Target sequence, ribonuclease VapC from Alphaproteobacteria: MIIVVDPSVAIKWFVEEPLRPQARSLLADRHELIAPDILIAGVAELAWKKVTRGEISAEQAEPIVRNIALPAFISAFVESPRLRSRAFTIALQCGRPVHDCFYAACAEAAAAPLVSTDETFLQALRLEGIDLRSVPLARVHELTGA

Starting binder, a 77-residue minibinder: PSEEIVKKNIKFGKKLIELYRKGKSDEELLKEIEEFLKTEDGKSLAKVYDAELVLTFVRKLGKKGEITEEELKIFAS

Backbone model:
Amino acid sequence: MIIVVDPSVAIKWFVEEPLRPQARSLLADRHELIAPDILIAGVAELAWKKVTRGEISAEQAEPIVRNIALPAFISAFVESPRLRSRAFTIALQCGRPVHDCFYAACAEAAAAPLVSTDETFLQALRLEGIDLRSVPLARVHELTGA
Amino acid sequence: PSEEIVKKNIKFGKKLIELYRKGKSDEELLKEIEEFLKTEDGKSLAKVYDAELVLTFVRKLGKKGEITEEELKIFAS
Repeated sequence: MIIVVDPSVAIKWFVEEPLRPQARSLLADRHELIAPDILIAGVAELAWKKVTRGEISAEQAEPIVRNIALPAFISAFVESPRLRSRAFTIALQCGRPVHDCFYAACAEAAAAPLVSTDETFLQALRLEGIDLRSVPLARVHELTGA
Repeated sequence: PSEEIVKKNIKFGKKLIELYRKGKSDEELLKEIEEFLKTEDGKSLAKVYDAELVLTFVRKLGKKGEITEEELKIFAS
């Protein structure tokens, strides 16, 4: 199964936070994880924020940023130039930041579910009738059967 | 980590994959992983992964026919 993930999900592979087992269940061999290429910047920003907040050390954060690009985590990245127009249209329609909407555009383009911890964002997509399956990380077992 | 430590970590990852393919249980594999992560050679890997995440990748790679050098870099961290 192809699944789109965002930084809020991916960071939990490395950092002990609520829902880490659910995020790690997506790394199963029967799944293929994809994301827009801006995922790398998004994960780096979250890791940086966790360092500045004292939640993790710089020594803990550096390998997270290095390893997120490895194929064992993300099988393929979708180039943000390919997603730019649709992401912007979704953002205008849903009243949501364009950065978030790249993940929705990616999921739509791949005909794949989007998994995120941002339930408000996922609800906005559903309310505006964006044609993609959005799954909160807390309910990822409904998608994967795990 | 030094080139020598990276090489040892990749060799350990390959050993785990062989053990998985030979039918070693998750419990046996976790024990091997936990012991390695406590060693001097495994310290750099332990900064990134716990034993359960290492086992997840051992199962994932162990089910594939061929494993690329790029995929093995997960053990190089």

The site on VapC combined a hydrophobic surface, including Phe14, Leu27, Pro63 and the loop from Leu70 to Phe73, with the charged residues Arg20, Arg24, Asp29 and Glu59 and the polar Asn67. The binder met it with helices 3, 4 and 5 and adjoining loops. All structures and binding effects described here were predicted by computation, not measured at the bench. Each variant was built on, and compared with, the best design so far, called the baseline.

## Variant 1: F57L

Binder Phe57, in helix 4, rested against target Ala72 and Phe73. Relative to the starting baseline, F57L strengthened the predicted association with the target. Leu57 kept the contact with Phe73 and gave up Ala72. A smaller hydrophobic side chain may have fitted this loop more comfortably, although the contacts alone did not explain the gain. F57L was carried forward.

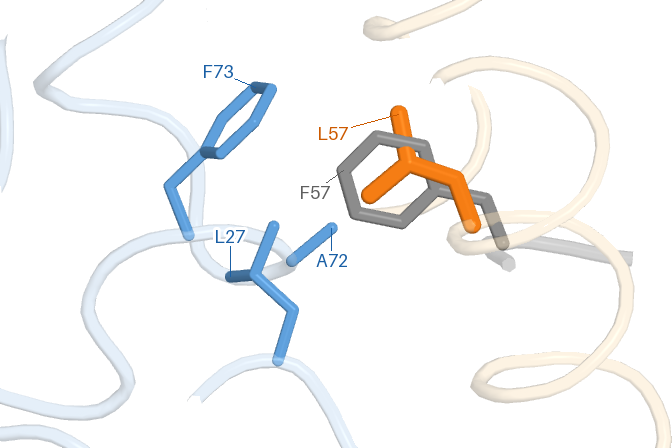
F57L with target Leu27, Ala72 and Phe73, showing the old side chain in gray, the new one in orange and target residues in blue. Dashes in these pictures mark polar contacts in a single prediction; a bond that most other predictions lack is treated as absent in the text.

## Variant 2: D50Y, K73I, I74F

Binder Asp50, in the loop before helix 4, formed salt bridges with target Arg20 and Arg24. In binder helix 5, Lys73 touched target Leu70, and Ile74 touched Leu70 and Ala72. Against the baseline, the three mutations were predicted to be far worse. The variant could not be placed reliably on the target. Losing the acid beside two arginines was a plausible cause, but that change was not isolated here. The baseline stood.

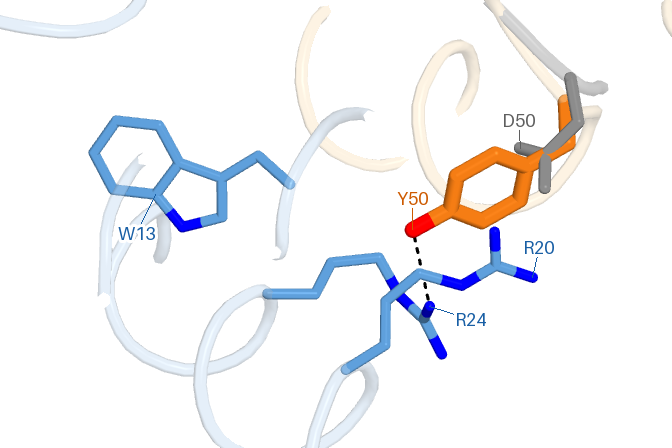
D50Y with target Trp13, Arg20 and Arg24.

## Variant 3: K63I, E70Y, E71I

Binder Lys63, in helix 4, made a salt bridge with target Asp29, while Glu70 and Glu71, in helix 5, lay against target Pro71. With K63I, E70Y and E71I, the binder was expected to bind much less readily. No dependable binding geometry emerged, so the loss could not be assigned to any one of these swaps from charged to hydrophobic side chains. None was kept.

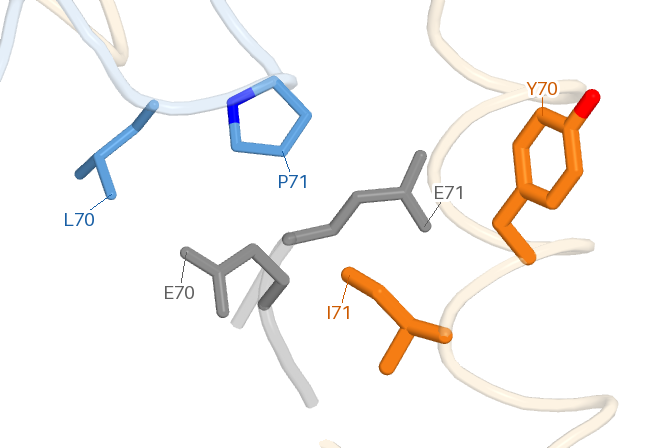
E70Y and E71I with target Leu70 and Pro71, the variant superimposed on the earlier design's pose.

## Variant 4: E71D

Binder Glu71 leaned on target Pro71, and E71D shortened it while preserving its charge. The computed verdict was essentially unchanged binding. Asp71 only grazed the proline, suggesting that this contact contributed little. Glu71 stayed.

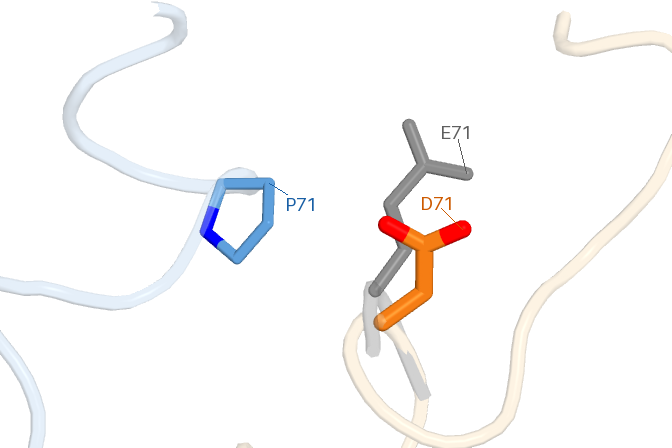
E71D with target Pro71.

## Variant 5: I74V

Binder Ile74 sat against target Leu70 and Ala72. Compared with the baseline, I74V strengthened the modelled association. Val74 touched Ala72 and Phe73 instead. Elsewhere, binder Tyr49 replaced binder Val48 against target Phe14, and binder Lys73 left target Leu70. Trimming one carbon may have let helix 5 settle better against the target loop. I74V joined F57L in the baseline.

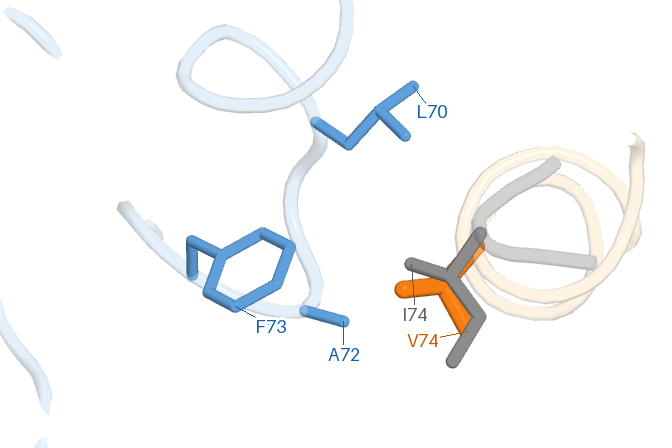
I74V with target Leu70, Ala72 and Phe73.

## Variant 6: K22E

Binder Lys22, in helix 1, had no lasting contact with the target. Against the baseline, K22E was predicted to be about equivalent. Glu22 had no lasting contact either, so the charge reversal was probably too far from the interface to matter. It was not kept.

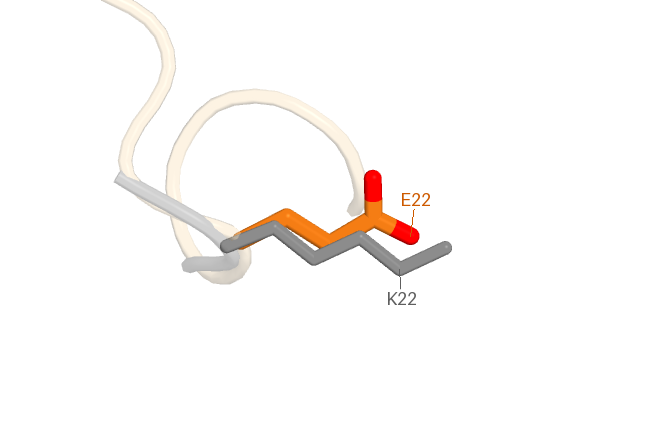
K22E, with no target residue near enough to be drawn.

## Variant 7: Y49I

Binder Tyr49, in the loop after helix 3, lay against target Phe14 and Phe73 and hydrogen-bonded to Asn67. With Y49I, the binder was expected to bind less readily. Ile49 merely brushed Phe14, and binder Lys60 lost its contact with target Ala72. Isoleucine apparently lacked both the reach of the aromatic ring and a substitute for its hydroxyl. Tyr49 stayed.

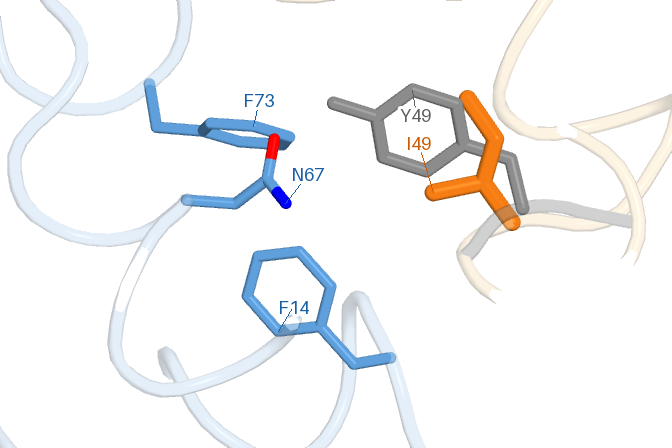
Y49I with target Phe14, Asn67 and Phe73.

## Variant 8: D50L

Binder Asp50, paired with target Arg20 and Arg24, was now mutated alone. The computed verdict on D50L was greatly reduced binding. The variant had no trustworthy placement on the target. Leucine resembles aspartate in shape but cannot form salt bridges or side-chain hydrogen bonds, which pointed to the carboxylate as an anchor. The mutation was dropped.

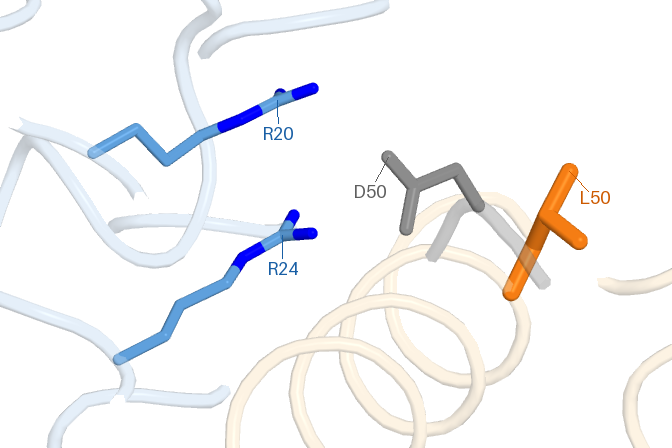
D50L with target Arg20 and Arg24, the variant superimposed on the earlier design's pose.

## Variant 9: K60E

Binder Lys60, in helix 4, touched target Leu27 and Ala72. Relative to the baseline, K60E weakened the predicted association. Glu60 met target Leu27, Ala28 and Asp29 and hydrogen-bonded to the Asp29 backbone, but this brought two negative charges together. Binder Val48 regained target Phe14, while binder Thr56 lost Leu27. Repulsion from Asp29 probably outweighed the added contacts. Lys60 stayed.

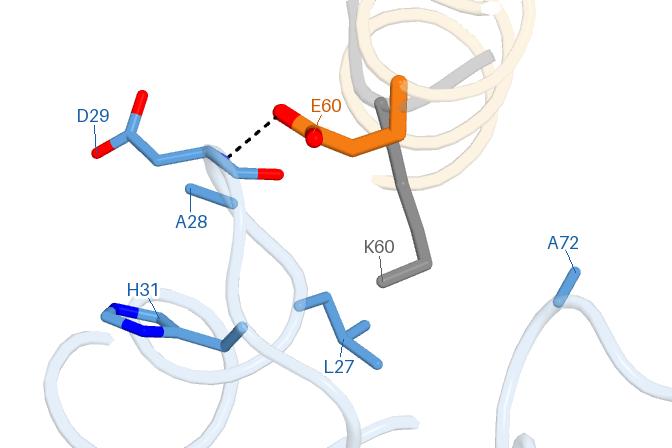
K60E with target Leu27, Ala28, Asp29, His31 and Ala72.

## Variant 10: L53D

Binder Leu53, in helix 4, nestled against target Phe14 and Arg24. Against the baseline, L53D was predicted to be far worse. No reliable arrangement of the complex was found. Although an acid can pair with arginine, this position probably needed a nonpolar surface to cover Phe14 and the hydrocarbon part of Arg24, where burying a charge would be costly. Leu53 stayed.

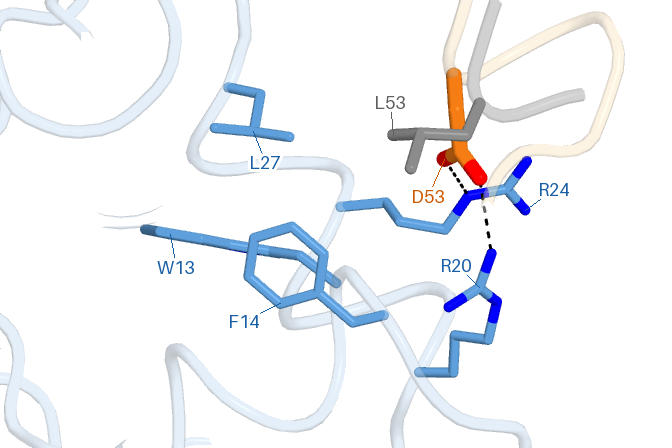
L53D with target Trp13, Phe14, Arg20, Arg24 and Leu27.

## Variant 11: D50Q

D50Q put a neutral amide in place of the binder acid that bridged target Arg20 and Arg24. The binder was then expected to bind less readily. Gln50 hydrogen-bonded to Arg24 and the backbone of target Phe14. Arg24 also gained a salt bridge with binder Glu52 and a contact with binder Thr56, but lost binder Leu53. The new polar interactions may explain why the loss was milder than with leucine, though they seemed a poor substitute for the original charge pairs. Asp50 stayed.

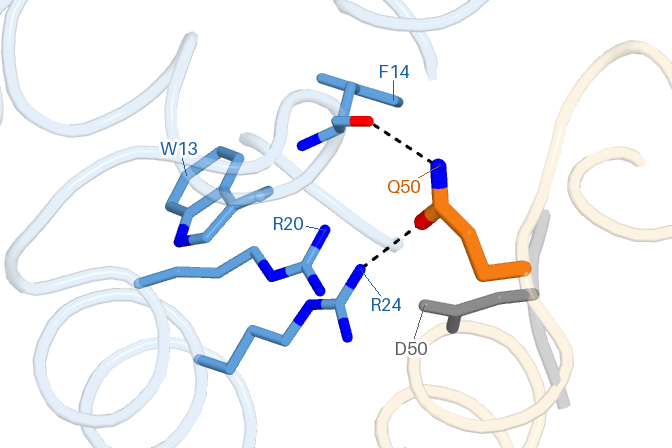
D50Q with target Trp13, Phe14, Arg20 and Arg24.

## Variant 12: E71D

E71D was tried again, now on the baseline carrying I74V, where binder Glu71 still touched target Pro71. The computed verdict was roughly unchanged binding. Asp71 scarcely reached the proline. Binder Lys47 gained a salt bridge with target Glu59 and binder Lys73 regained target Leu70, while binder Val74 lost target Ala72. These shifts presumably either cancelled or mattered little. The baseline stood.

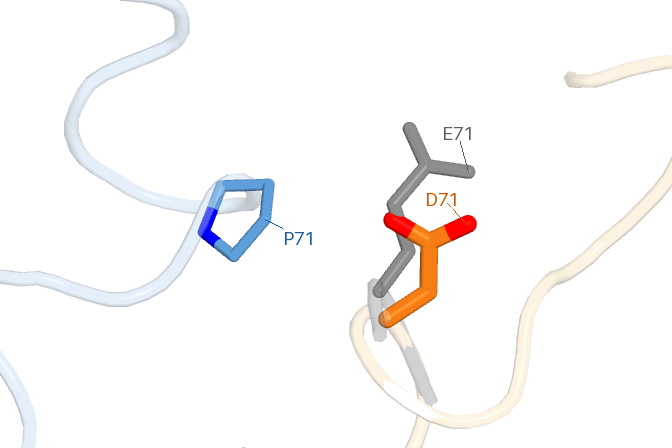
E71D beside target Pro71.

## Variant 13: K47I, K63A, G65R

Binder Lys47, in helix 3, only skimmed target Pro63. Binder Lys63 formed a salt bridge with target Asp29, and Gly65, in the following loop, had no stable target contact. Relative to the baseline, the three mutations strengthened the predicted association. Ile47 lay against target Glu59, Ala63 still touched Asp29 without the salt bridge, and Arg65 found no regular partner. Binder Val48 regained target Phe14. Better packing around helix 3 was one possible reason, but no single mutation could be credited. All three were carried forward.

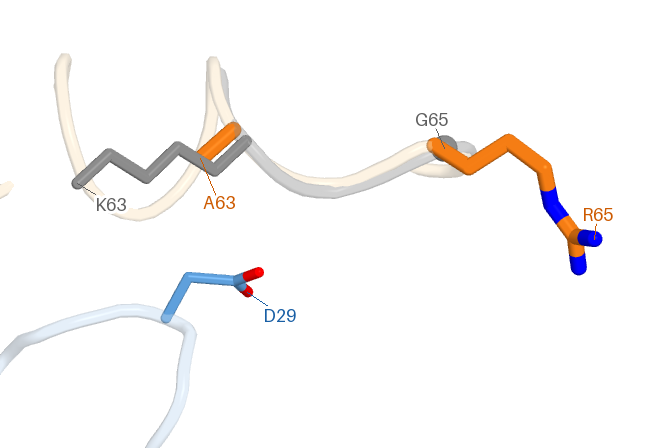
K63A and G65R with target Asp29.

## Variant 14: V74M

Binder Val74 touched target Ala72 and Phe73. Against the new baseline, V74M was predicted to be worse. Met74 kept only Ala72, binder Tyr49 lost target Phe14, and binder Lys60 traded its packing against Ala72 for a hydrogen bond to that residue's backbone. Together with I74V, this suggested that a compact side chain seated the binder better on the target loop. Val74 stayed.

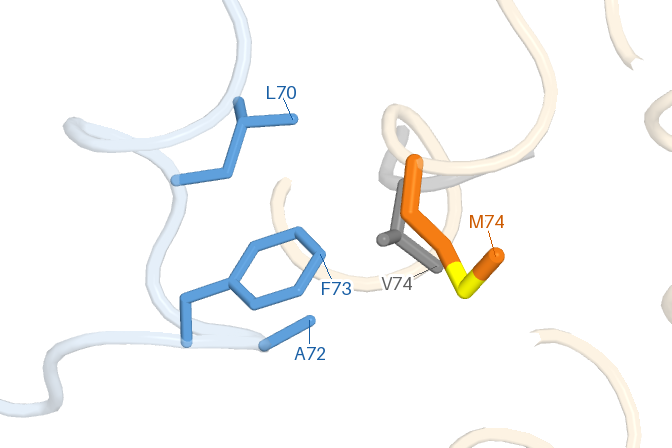
V74M with target Leu70, Ala72 and Phe73.

## Variant 15: K60L, K64N, E71Y

Binder Lys60 touched target Leu27 and Ala72, binder loop residue Lys64 grazed target Asp29, and binder Glu71 met target Pro71. With these three mutations, the binder was expected to bind about as before. Leu60 added target Ala28 and Asp29, Tyr71 added Ala72, and Asn64 still only grazed Asp29. Binder Lys73 regained target Leu70, but binder Val74 lost target Ala72 and Phe73, which may have offset the gains. The baseline stood.

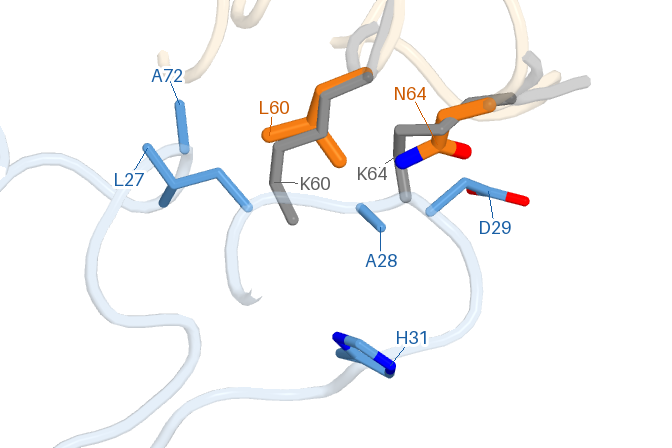
K60L and K64N with target Leu27, Ala28, Asp29, His31 and Ala72.

## Variant 16: V48Y

Binder Val48, in helix 3, was tucked against target Phe14, Pro63 and Ile64. The computed verdict on V48Y was sharply reduced binding. Tyr48 retained only Pro63. The ring was probably too large for the hydrophobic recess that valine filled. Val48 stayed.

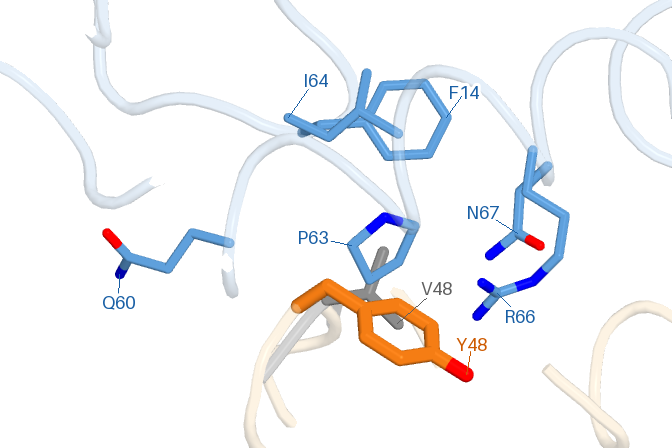
V48Y with target Phe14, Gln60, Pro63, Ile64, Arg66 and Asn67.

## Variant 17: T56V, K60Y, K64R

In binder helix 4, Thr56 touched target Leu27, and Lys60 touched Leu27 and Ala72. Binder Lys64 just reached target Asp29. Relative to the baseline, the three mutations weakened the modelled association. Val56 and Arg64 made the same contacts as their predecessors, while Tyr60 added target Ala28, Asp29 and a hydrogen bond to the Ala72 backbone. These contacts did not explain the loss, and no mutation could be singled out. None was kept.

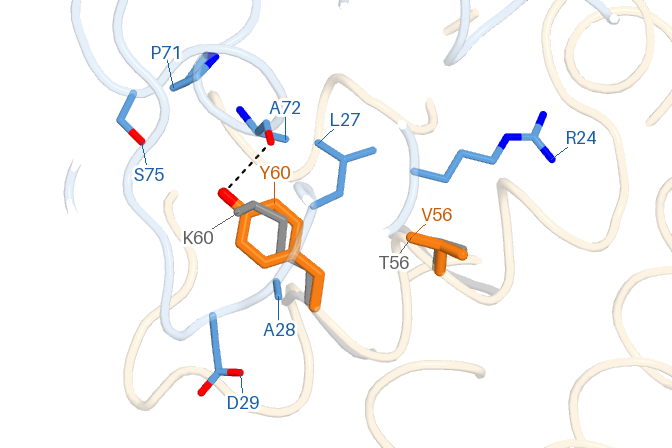
K60Y and T56V with target residues including Arg24, Leu27, Ala28, Asp29 and Ala72.

## Final design

The best design was variant 13, carrying K47I, F57L, K63A, G65R and I74V. It was predicted to bind far better than the starting binder, and its interface was modelled with confidence.

Final sequence: PSEEIVKKNIKFGKKLIELYRKGKSDEELLKEIEEFLKTEDGKSLAIVYDAELVLTLVRKLGAKREITEEELKVFAS

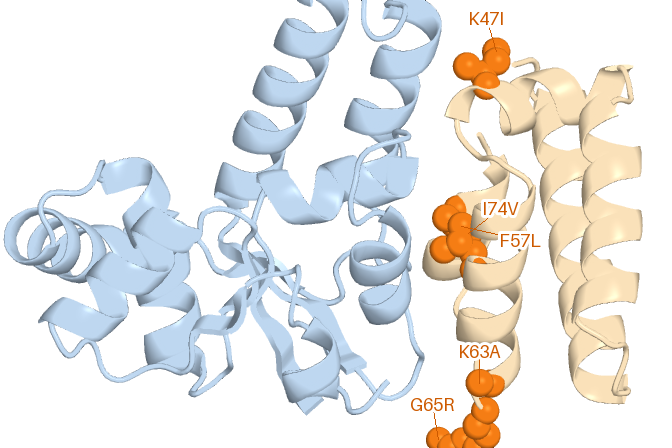
The whole final complex, with the target in pale blue, the binder in pale orange and side chains that differ from the start as orange spheres.

## What this target wanted

The predictions favored a binder anchored by four closely spaced residues. They called for a compact hydrophobe at 48 against target Phe14, Pro63 and Ile64, and a tyrosine at 49 spanning target Phe14, Phe73 and Asn67. Beside these, they preferred an aspartate at 50 for target Arg20 and Arg24, and a nonpolar leucine at 53 along Arg24.

Near target Ala72 and Phe73, modest hydrophobic side chains did best, with leucine at binder position 57 and valine at 74. Binder Ile47, Ala63 and Arg65 were favored as a set, so a salt bridge to target Asp29 appeared dispensable. Binder position 22 tolerated a charge reversal, and 71 a shorter acid.

The predictions argued against extra bulk at binder positions 48 and 74, removing the tyrosine at 49 or the charge at 50, and placing an acid at 53 or 60. Broader contact from position 60 never came with a predicted gain, suggesting that matching size and charge mattered more than touching more of the target.